Engineer: The target is a LytTr DNA-binding domain-containing protein from Chitinophaga: MKEGILIFTKNGIHEVVFYEEIIYITVQKHYILLKLTDGRSLPAKYSLKQIEKQLPPNIFFRTHRNYIVSLRCIKSVGADTIIVKGGDEILLTQEIRKSFFNLFTVIGSGENEGARDGISPPRDRISPPRALSSKPPQNPS

The starting nanobody, numbered sequentially, is: DVQLVESGGGLVQPGGSLRLSCAASESGNGKYPMAWYRQGPGEQRELVAVIDDDGEPFYADSVKGRFTISRDNAKNMVYLLMSNLRPEDTAVYYCNRNDGGPWGQGTQVTVSS

Predicted starting complex, target first:
């Protein structure tokens, strides 16, 4: 139904951001920061809680208190992180990890880290990289 | 369309300061947020700072407290005052209206001991 985000400005030149342009949304203090596919980052005075309610849940998913990701822009999934288009790493909480995986058709186990051997039950053999925090520093509000 | 020209880069020692300038070819840019980005060797371009149409700044955490963005709409200028520079601030710096327009050539900042 909706095509994207319209950000009203005081000067009357309002900004249009289509959903397909958004890689992820994060927060810094009283701003959300929209990371876009063309390399732009747009700050707007709003909250992740507010924008989450307005975004289509089949396209965007809240992965962490500080992150909403576009499902279309995900490259890979690790233990505690998601790597997105452009190479950024987005935090994924353990609490919502199962809900996140339910959005995908899963081949293999998909739930645990255990390496398969002759004794262990078959598990997902493609282990994500260990979570390394390489995201830019953020100031929580 | 608007043309933006970056200047003021150079070689500076760690702890030093530089002031970057962004000159716009057209008037009326005070209506738009203006941004500085940077791109280090082998890295993606990243946001450094934004100044909105009200003059309110936003800073990336990596530069907060060290960099100051400002604008002079009468002169169609945007500035980035960089203080306490570090080697990791070495990059080509670009200004942009943050509207998806083309990038200029930027200005090189090199922080080296």
């Amino acid at each position: 139904m909706k095509e994207g985000i319209l950000i009203f400005t005081k000067n009357g030149i309002h900004e249009v951001v289509f959903y397909e342009e958004i890689i992820y949304i994060t927060v810094q203090k009283h701003y959300i920061l929209l990371k876009l596919t063309d390399g732009r980052s747009l700050p707007a005075k709003y909250s992740l809680k507010q924008i989450e309610k307005q975004l289509p849940p089949n396209i965007f998913f809240r992965t962490h208190r500080n992150y909403i990701v576009s499902l279309r822009c995900i490259k890979s999934v690790g233990a505690d992180t998601i790597i997105v288009k452009g190479g950024d790493e987005i935090l994924l909480t353990q609490e919502i990890r199962k809900s996140f995986f339910n959005l995908f058709t899963v081949i293999g186990s998909g739930e645990n880290e255990g390496a398969r051997d002759g004794i262990s039950p078959p598990r997902d053999r493609i282990s994500p990289p260990r979570a390394l925090s390489s995201k830019p520093p953020q100031n929580p509000s | 369309d608007v043309q933006l020209v970056e200047s003021g880069g150079g070689l500076v020692q760690p702890g030093g300061s530089l002031r970057l300038s962004c000159a716009a070819s057209e008037s009326g840019n005070g209506k738009y947020p203006m941004a500085w980005y940077r791109q280090g060797p082998g890295e993606q371009r990243e946001l450094v700072a934004v100044i909105d149409d009200d003059g309110e700044p936003f800073y990336a955490d990596s530069v907060k407290g060290r960099f100051t963005i400002s604008r002079d709409n009468a002169k169609n200028m945007v500035y980035l005052l960089m203080s306490n520079l570090r080697p990791e601030d070495t990059a080509v710096y670009y200004c942009n209206r943050n509207d998806g327009g083309p990038w200029g050539q930027g200005t090189q900042v090199t922080v080296s001991s």

Analyst: Every structure and binding outcome here is a prediction from modeling, not a measurement.

Engineer: The first design makes the binder swaps N29->L, G30->K, D52->F and D99->Q. D99 grazes target R40, and the others have no steady contact. Is predicted binding tighter or looser than at the start?

Analyst: Far tighter, so this becomes the parent. The pose shifts. F52 rests against target Y31 and P43, while Q99 meets target E15 and hydrogen-bonds to the I13 backbone. K30's backbone bonds to target N11, and D53 gains a bond to target K10's backbone. An aromatic ring plausibly suits the tyrosine and proline surface better than aspartate, though the swaps share the credit.

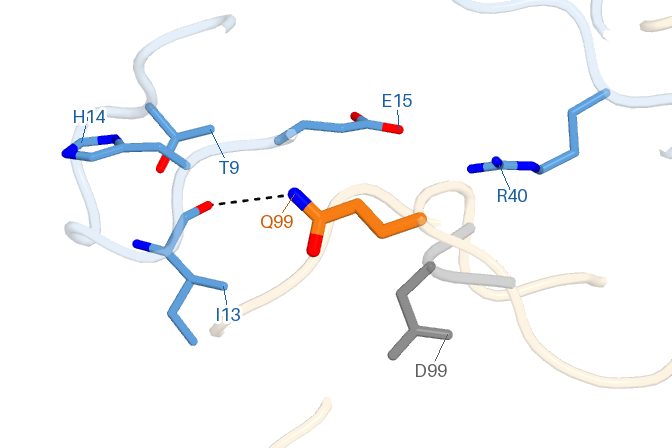
D99->Q, old side chain gray and new orange, with target I13, E15 and R40 in blue. Throughout, dashed lines are the polar contacts of just the one model drawn; some don't hold up in repeat predictions, and the text doesn't count them.

Engineer: Next come K30->Q, D53->Y, R97->Y and G100->S. K30 bonds to target N11, D53 to the target backbone at K10 and N11, and the others brush target R40. Is modeled binding better or worse?

Analyst: Far worse, so the parent stays. No reliable pose emerges. Losing D53's hydrogen bonds may matter, but there are no contacts to confirm it.

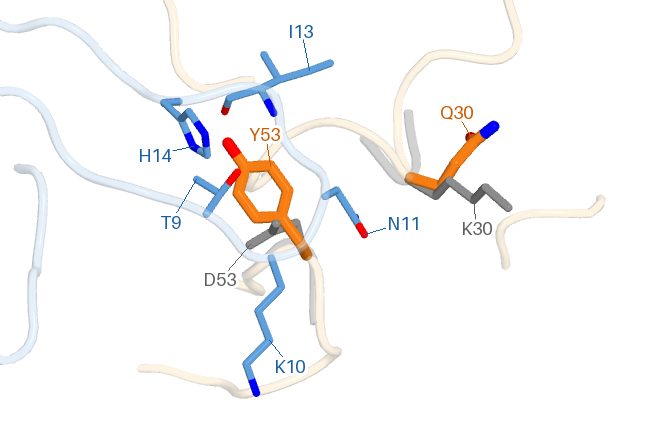
D53->Y and K30->Q overlaid on the parent's pose, near target K10, N11 and I13.

Engineer: Are Y59->N and G101->S expected to enhance or reduce affinity? Y59's backbone bonds to target Q28, and G101 has no lasting contact.

Analyst: They are expected to enhance it, and both carry forward into the new parent. N59 keeps the backbone bond, and S101 finds no steady partner. Elsewhere, P33 now touches target T9, and N98 hydrogen-bonds to target E15. Neither swapped residue adds a contact, so the benefit may be indirect.

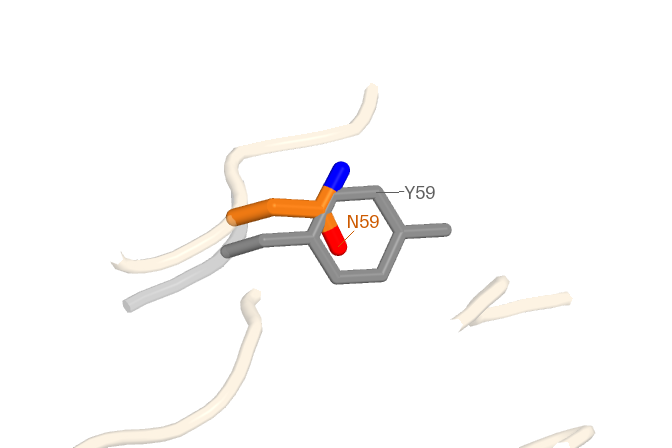
Y59->N, with no target residue near enough to draw.

Engineer: Now take V50->L, N96->E, N98->A and G100->Q. V50 touches target P43, N96 has no steady partner, N98 engages target E15, R40 and L42, and G100 skims that arginine. Is the predicted hold tighter or looser?

Analyst: Much looser. L50 still touches target P43 and E96 gains a salt bridge to target R40, but A98 and Q100 only graze that arginine. Alanine cannot replace N98's side-chain hydrogen bond, a loss that may help outweigh the new charge pair.

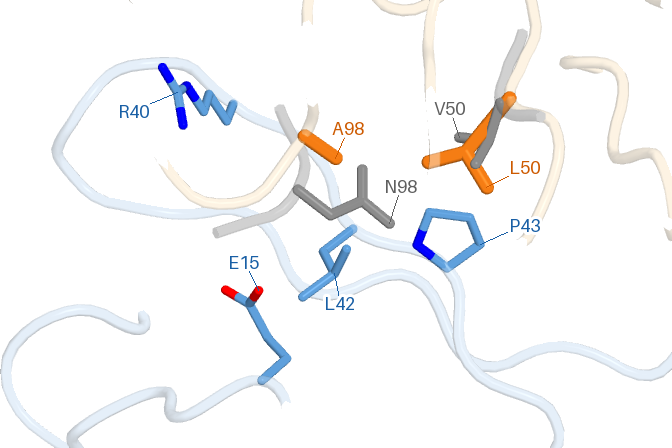
N98->A and V50->L with target E15, R40, L42 and P43.

Engineer: Do D53->E and R97->Y leave modeled binding better or worse? D53 bonds to the target backbone at K10 and N11, and R97 brushes target R40.

Analyst: Far worse. Y97 still brushes the arginine, but E53 retains only the bond to target K10, and Q99 loses its bond to target I13. The charge at 53 is unchanged, so glutamate may simply be too long for this target loop, though Y97 could also contribute.

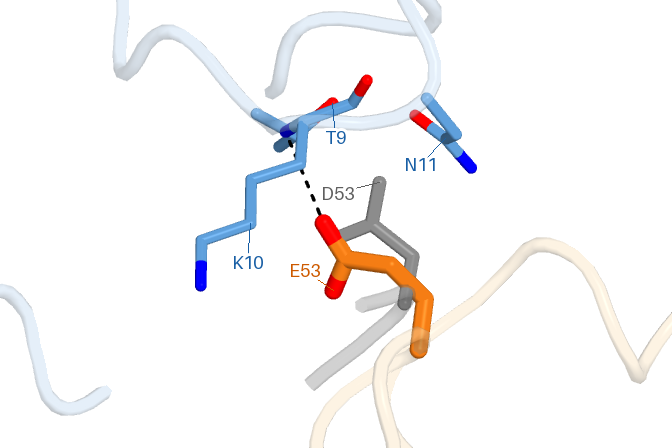
D53->E beside target T9, K10 and N11.

Engineer: What is expected of F58->L and N59->Q, higher affinity or lower? F58 lies against target Q28, Y31, L33 and P43, and N59's backbone bonds to target Q28.

Analyst: Much lower is expected. Q59 keeps the backbone bond, but L58 loses target Q28 and L33, and D61 loses part of its hold on target Q28. Leucine probably cannot span the patch that the flat ring covers.

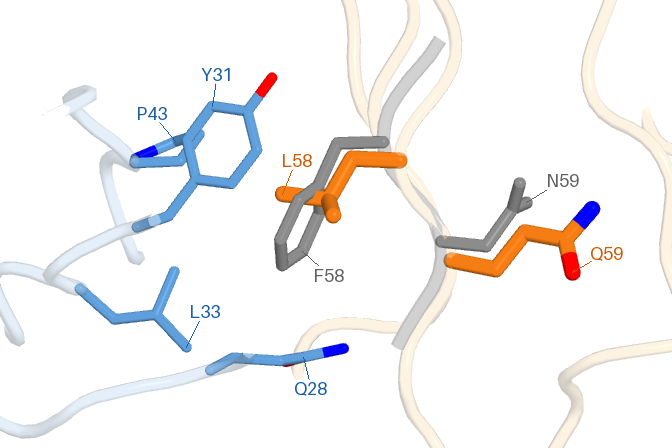
F58->L and N59->Q with target Q28, Y31, L33 and P43.

Engineer: Consider F52->D, N98->S, Q99->E and G100->L. F52 covers target Y31 and P43, N98 and Q99 both meet target E15, and G100 grazes target R40. Is predicted binding tighter or looser?

Analyst: Far looser, and the model cannot place the binder with confidence. Removing the ring and putting an acid near target E15 could both hurt, but that is inference from chemistry alone.

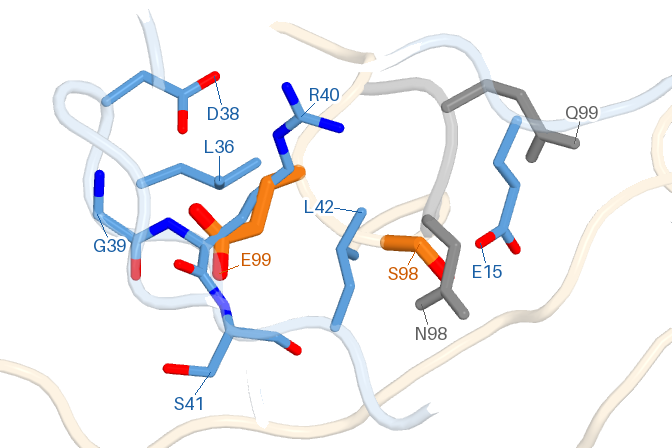
Q99->E and N98->S overlaid on the parent's pose, near target E15, R40 and L42.

Engineer: Tell me whether K30->H, P33->T, E56->K and Q99->Y make modeled binding better or worse. K30 skims target N11, P33 touches target T9, E56 pairs with target K45, and Q99 engages target I13 and E15.

Analyst: Much worse. H30's backbone bonds to target N11, but T33 loses target T9, and Y99 leans on target I13 without a hydrogen bond. K56 sits near target K45, so a salt bridge becomes a likely repulsion, one of several possible costs.

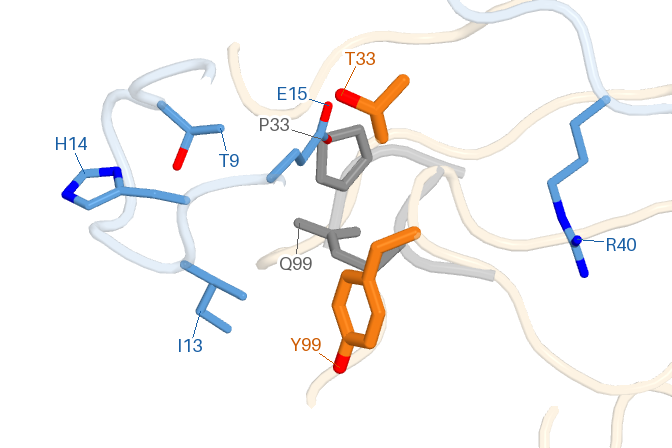
Q99->Y and P33->T near target T9, I13 and E15.

Engineer: Are V50->W and Q99->H expected to enhance or reduce affinity? V50 contacts target P43, while Q99 bonds to target I13's backbone and touches E15.

Analyst: They are expected to reduce it sharply. W50 reaches target L42 as well as P43. H99 bonds to target V16's backbone and lies among target V17, L36, R40 and L42. Meanwhile K31 loses target I13, P33 loses target T9, and N98 loses its bond to target E15. The bulkier residues may gain contacts by displacing more useful ones.

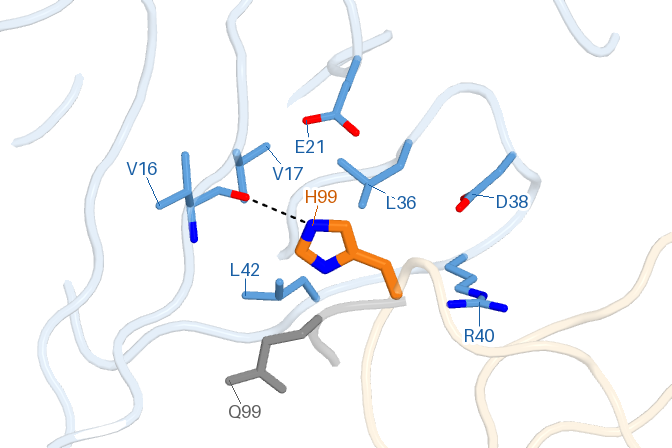
Q99->H among target V16, V17, L36, R40 and L42.

Engineer: The next design has K31->R, F52->L, F58->L and N96->D. K31 touches target I13, both phenylalanines cover target Y31 and P43, and N96 lacks a steady contact. Is it predicted to bind more tightly or more loosely?

Analyst: Far more loosely. In a shifted pose, R31 moves to target N11, L52 keeps its partners, and D96 finds none. L58 gains target K29 but loses L33 and P43, again suggesting that leucine fits this surface less well.

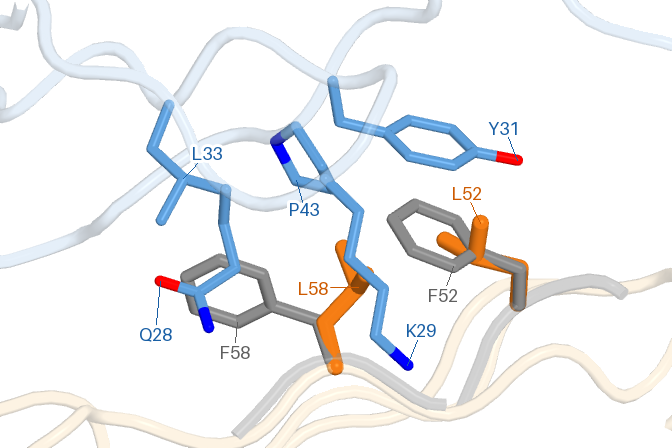
F58->L and F52->L near target Q28, Y31 and P43, with the parent overlaid on the new pose.

Engineer: How about D54->S, N59->D, R97->G and N98->D? D54 touches target K10, N59 bonds to target Q28, R97 grazes target R40, and N98 bonds to target E15 and R40. Is modeled binding better or worse?

Analyst: Far worse. The binder sits differently, with G97 bonding to target Q28 and D98 to target R65 and N66. An acid at 98 may be repelled by target E15 in the original pose, though any of the swaps could drive the move.

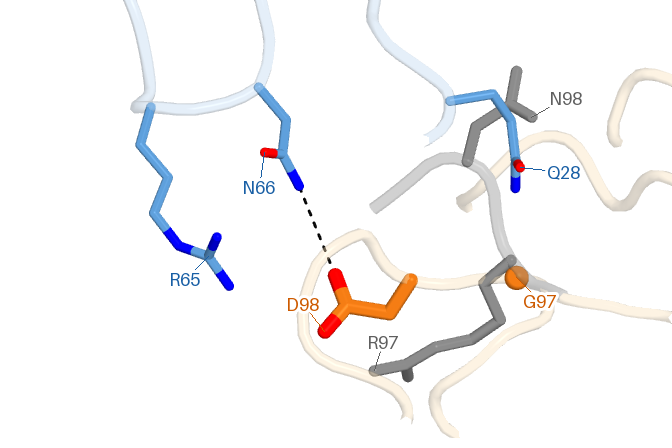
N98->D and R97->G near target Q28, R65 and N66, with the parent overlaid on the new pose.

Engineer: Would N59->Y and N98->T raise or lower expected affinity? N59's backbone bonds to target Q28, and N98 contacts target E15, R40 and L42.

Analyst: They are expected to lower it greatly. Both new residues keep those partners, so their own contacts don't explain the drop. However, P33 loses target T9, and Q99 trades its bond to target I13 for one to R40. Branched threonine may alter the CDR3 loop, and restoring Y59 may undo an earlier gain.

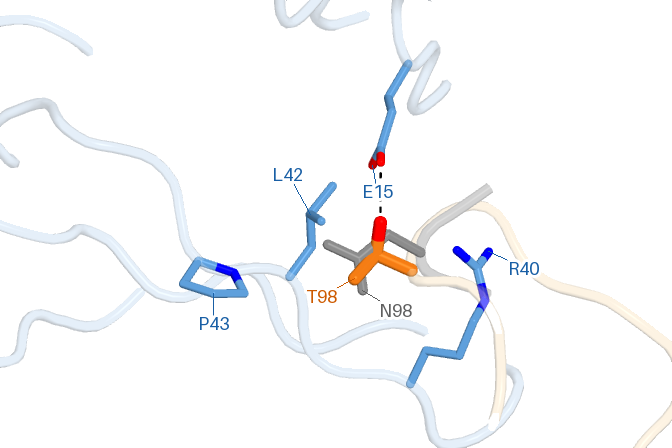
N98->T beside target E15, R40 and L42.

Engineer: Take Y32->R, F52->N, D54->V and P57->L. Y32 touches target I13, F52 covers target Y31 and P43, D54 meets target K10, and P57 skims target Y31. Is the prediction tighter or looser binding?

Analyst: Much looser, with no dependable pose to inspect. Replacing two aromatic residues with polar ones plausibly removes useful packing.

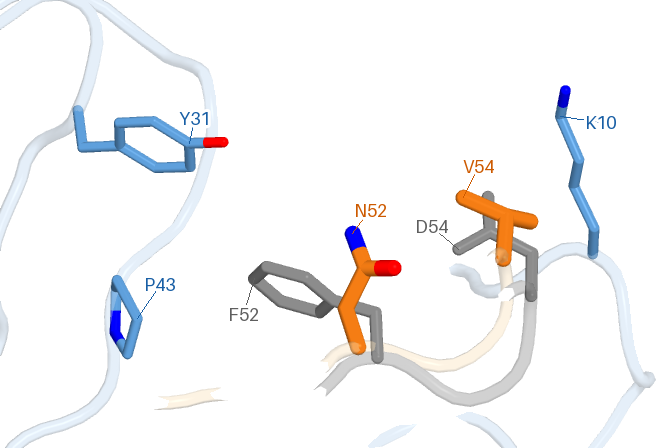
D54->V and F52->N with target K10, Y31 and P43.

Engineer: Do K31->H and D53->P make predicted binding better or worse? K31 rests on target I13, and D53 bonds to target K10 and N11.

Analyst: Worse. H31 adds a backbone bond to target I13. P53 nestles against target T9, N11 and G12 but makes no hydrogen bonds, so its packing may only partly compensate for losing aspartate.

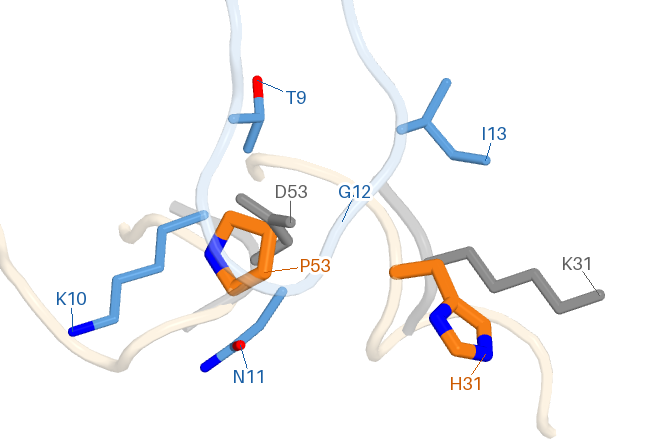
D53->P and K31->H along target residues T9 to I13.

Engineer: Are F58->L and Q99->E expected to enhance or reduce affinity? F58 spans target Q28, Y31, L33 and P43, and Q99 engages target I13 and E15.

Analyst: A large reduction is expected. L58 keeps only target Y31, and E99 leaves its partners for a backbone bond to target R40. Reduced packing and repulsion from target E15 are both plausible causes.

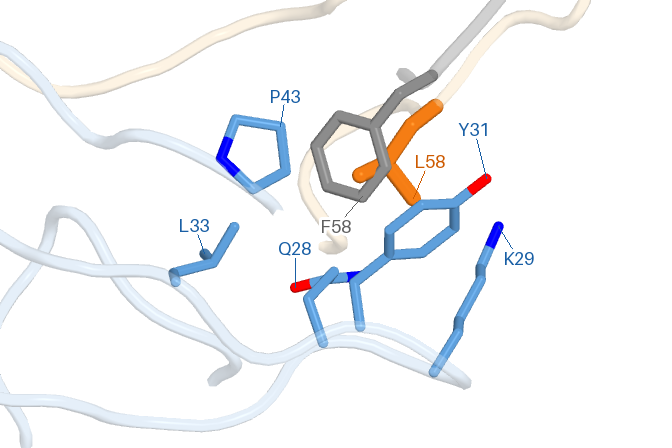
F58->L with target Q28, Y31, L33 and P43.

Engineer: Which design is best overall?

Analyst: The third, carrying N29->L, G30->K, D52->F, Y59->N, D99->Q and G101->S. It has a confidently modeled interface and is predicted to bind far better than the start: DVQLVESGGGLVQPGGSLRLSCAASESGLKKYPMAWYRQGPGEQRELVAVIFDDGEPFNADSVKGRFTISRDNAKNMVYLLMSNLRPEDTAVYYCNRNQGSPWGQGTQVTVSS

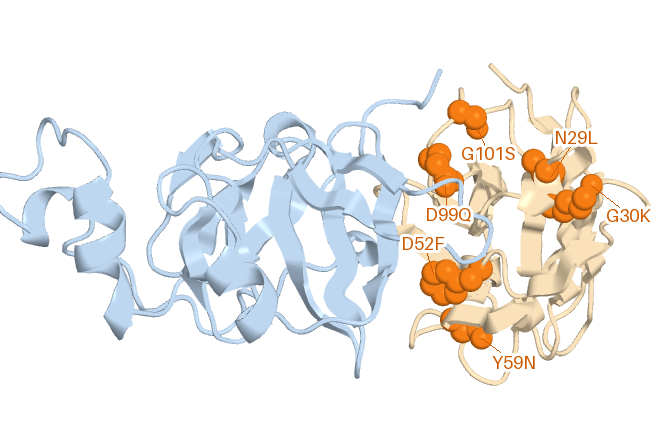
The final complex, target pale blue and binder pale orange, with swapped side chains as orange spheres.

Engineer: What does this target want from a binder?

Analyst: The predictions favor aromatic rings at binder 52 and 58 over target Y31 and P43, with a compact valine at 50. They favor a short aspartate at 53 for the target's K10 and N11 backbone, and an acid at 56 opposite target K45. Near target E15, they prefer the neutral amides N98 and Q99. Binder K31, Y32 and P33 cover target I13 and T9, while framework residues such as Y37, L47 and D61 supply contacts that no swap tests.

No swap appears alone, so each preference is an inference. Still, the predictions argue against shrinking the rings, enlarging 50 or 53, putting rings at 99, or placing like charges opposite target E15 and K45.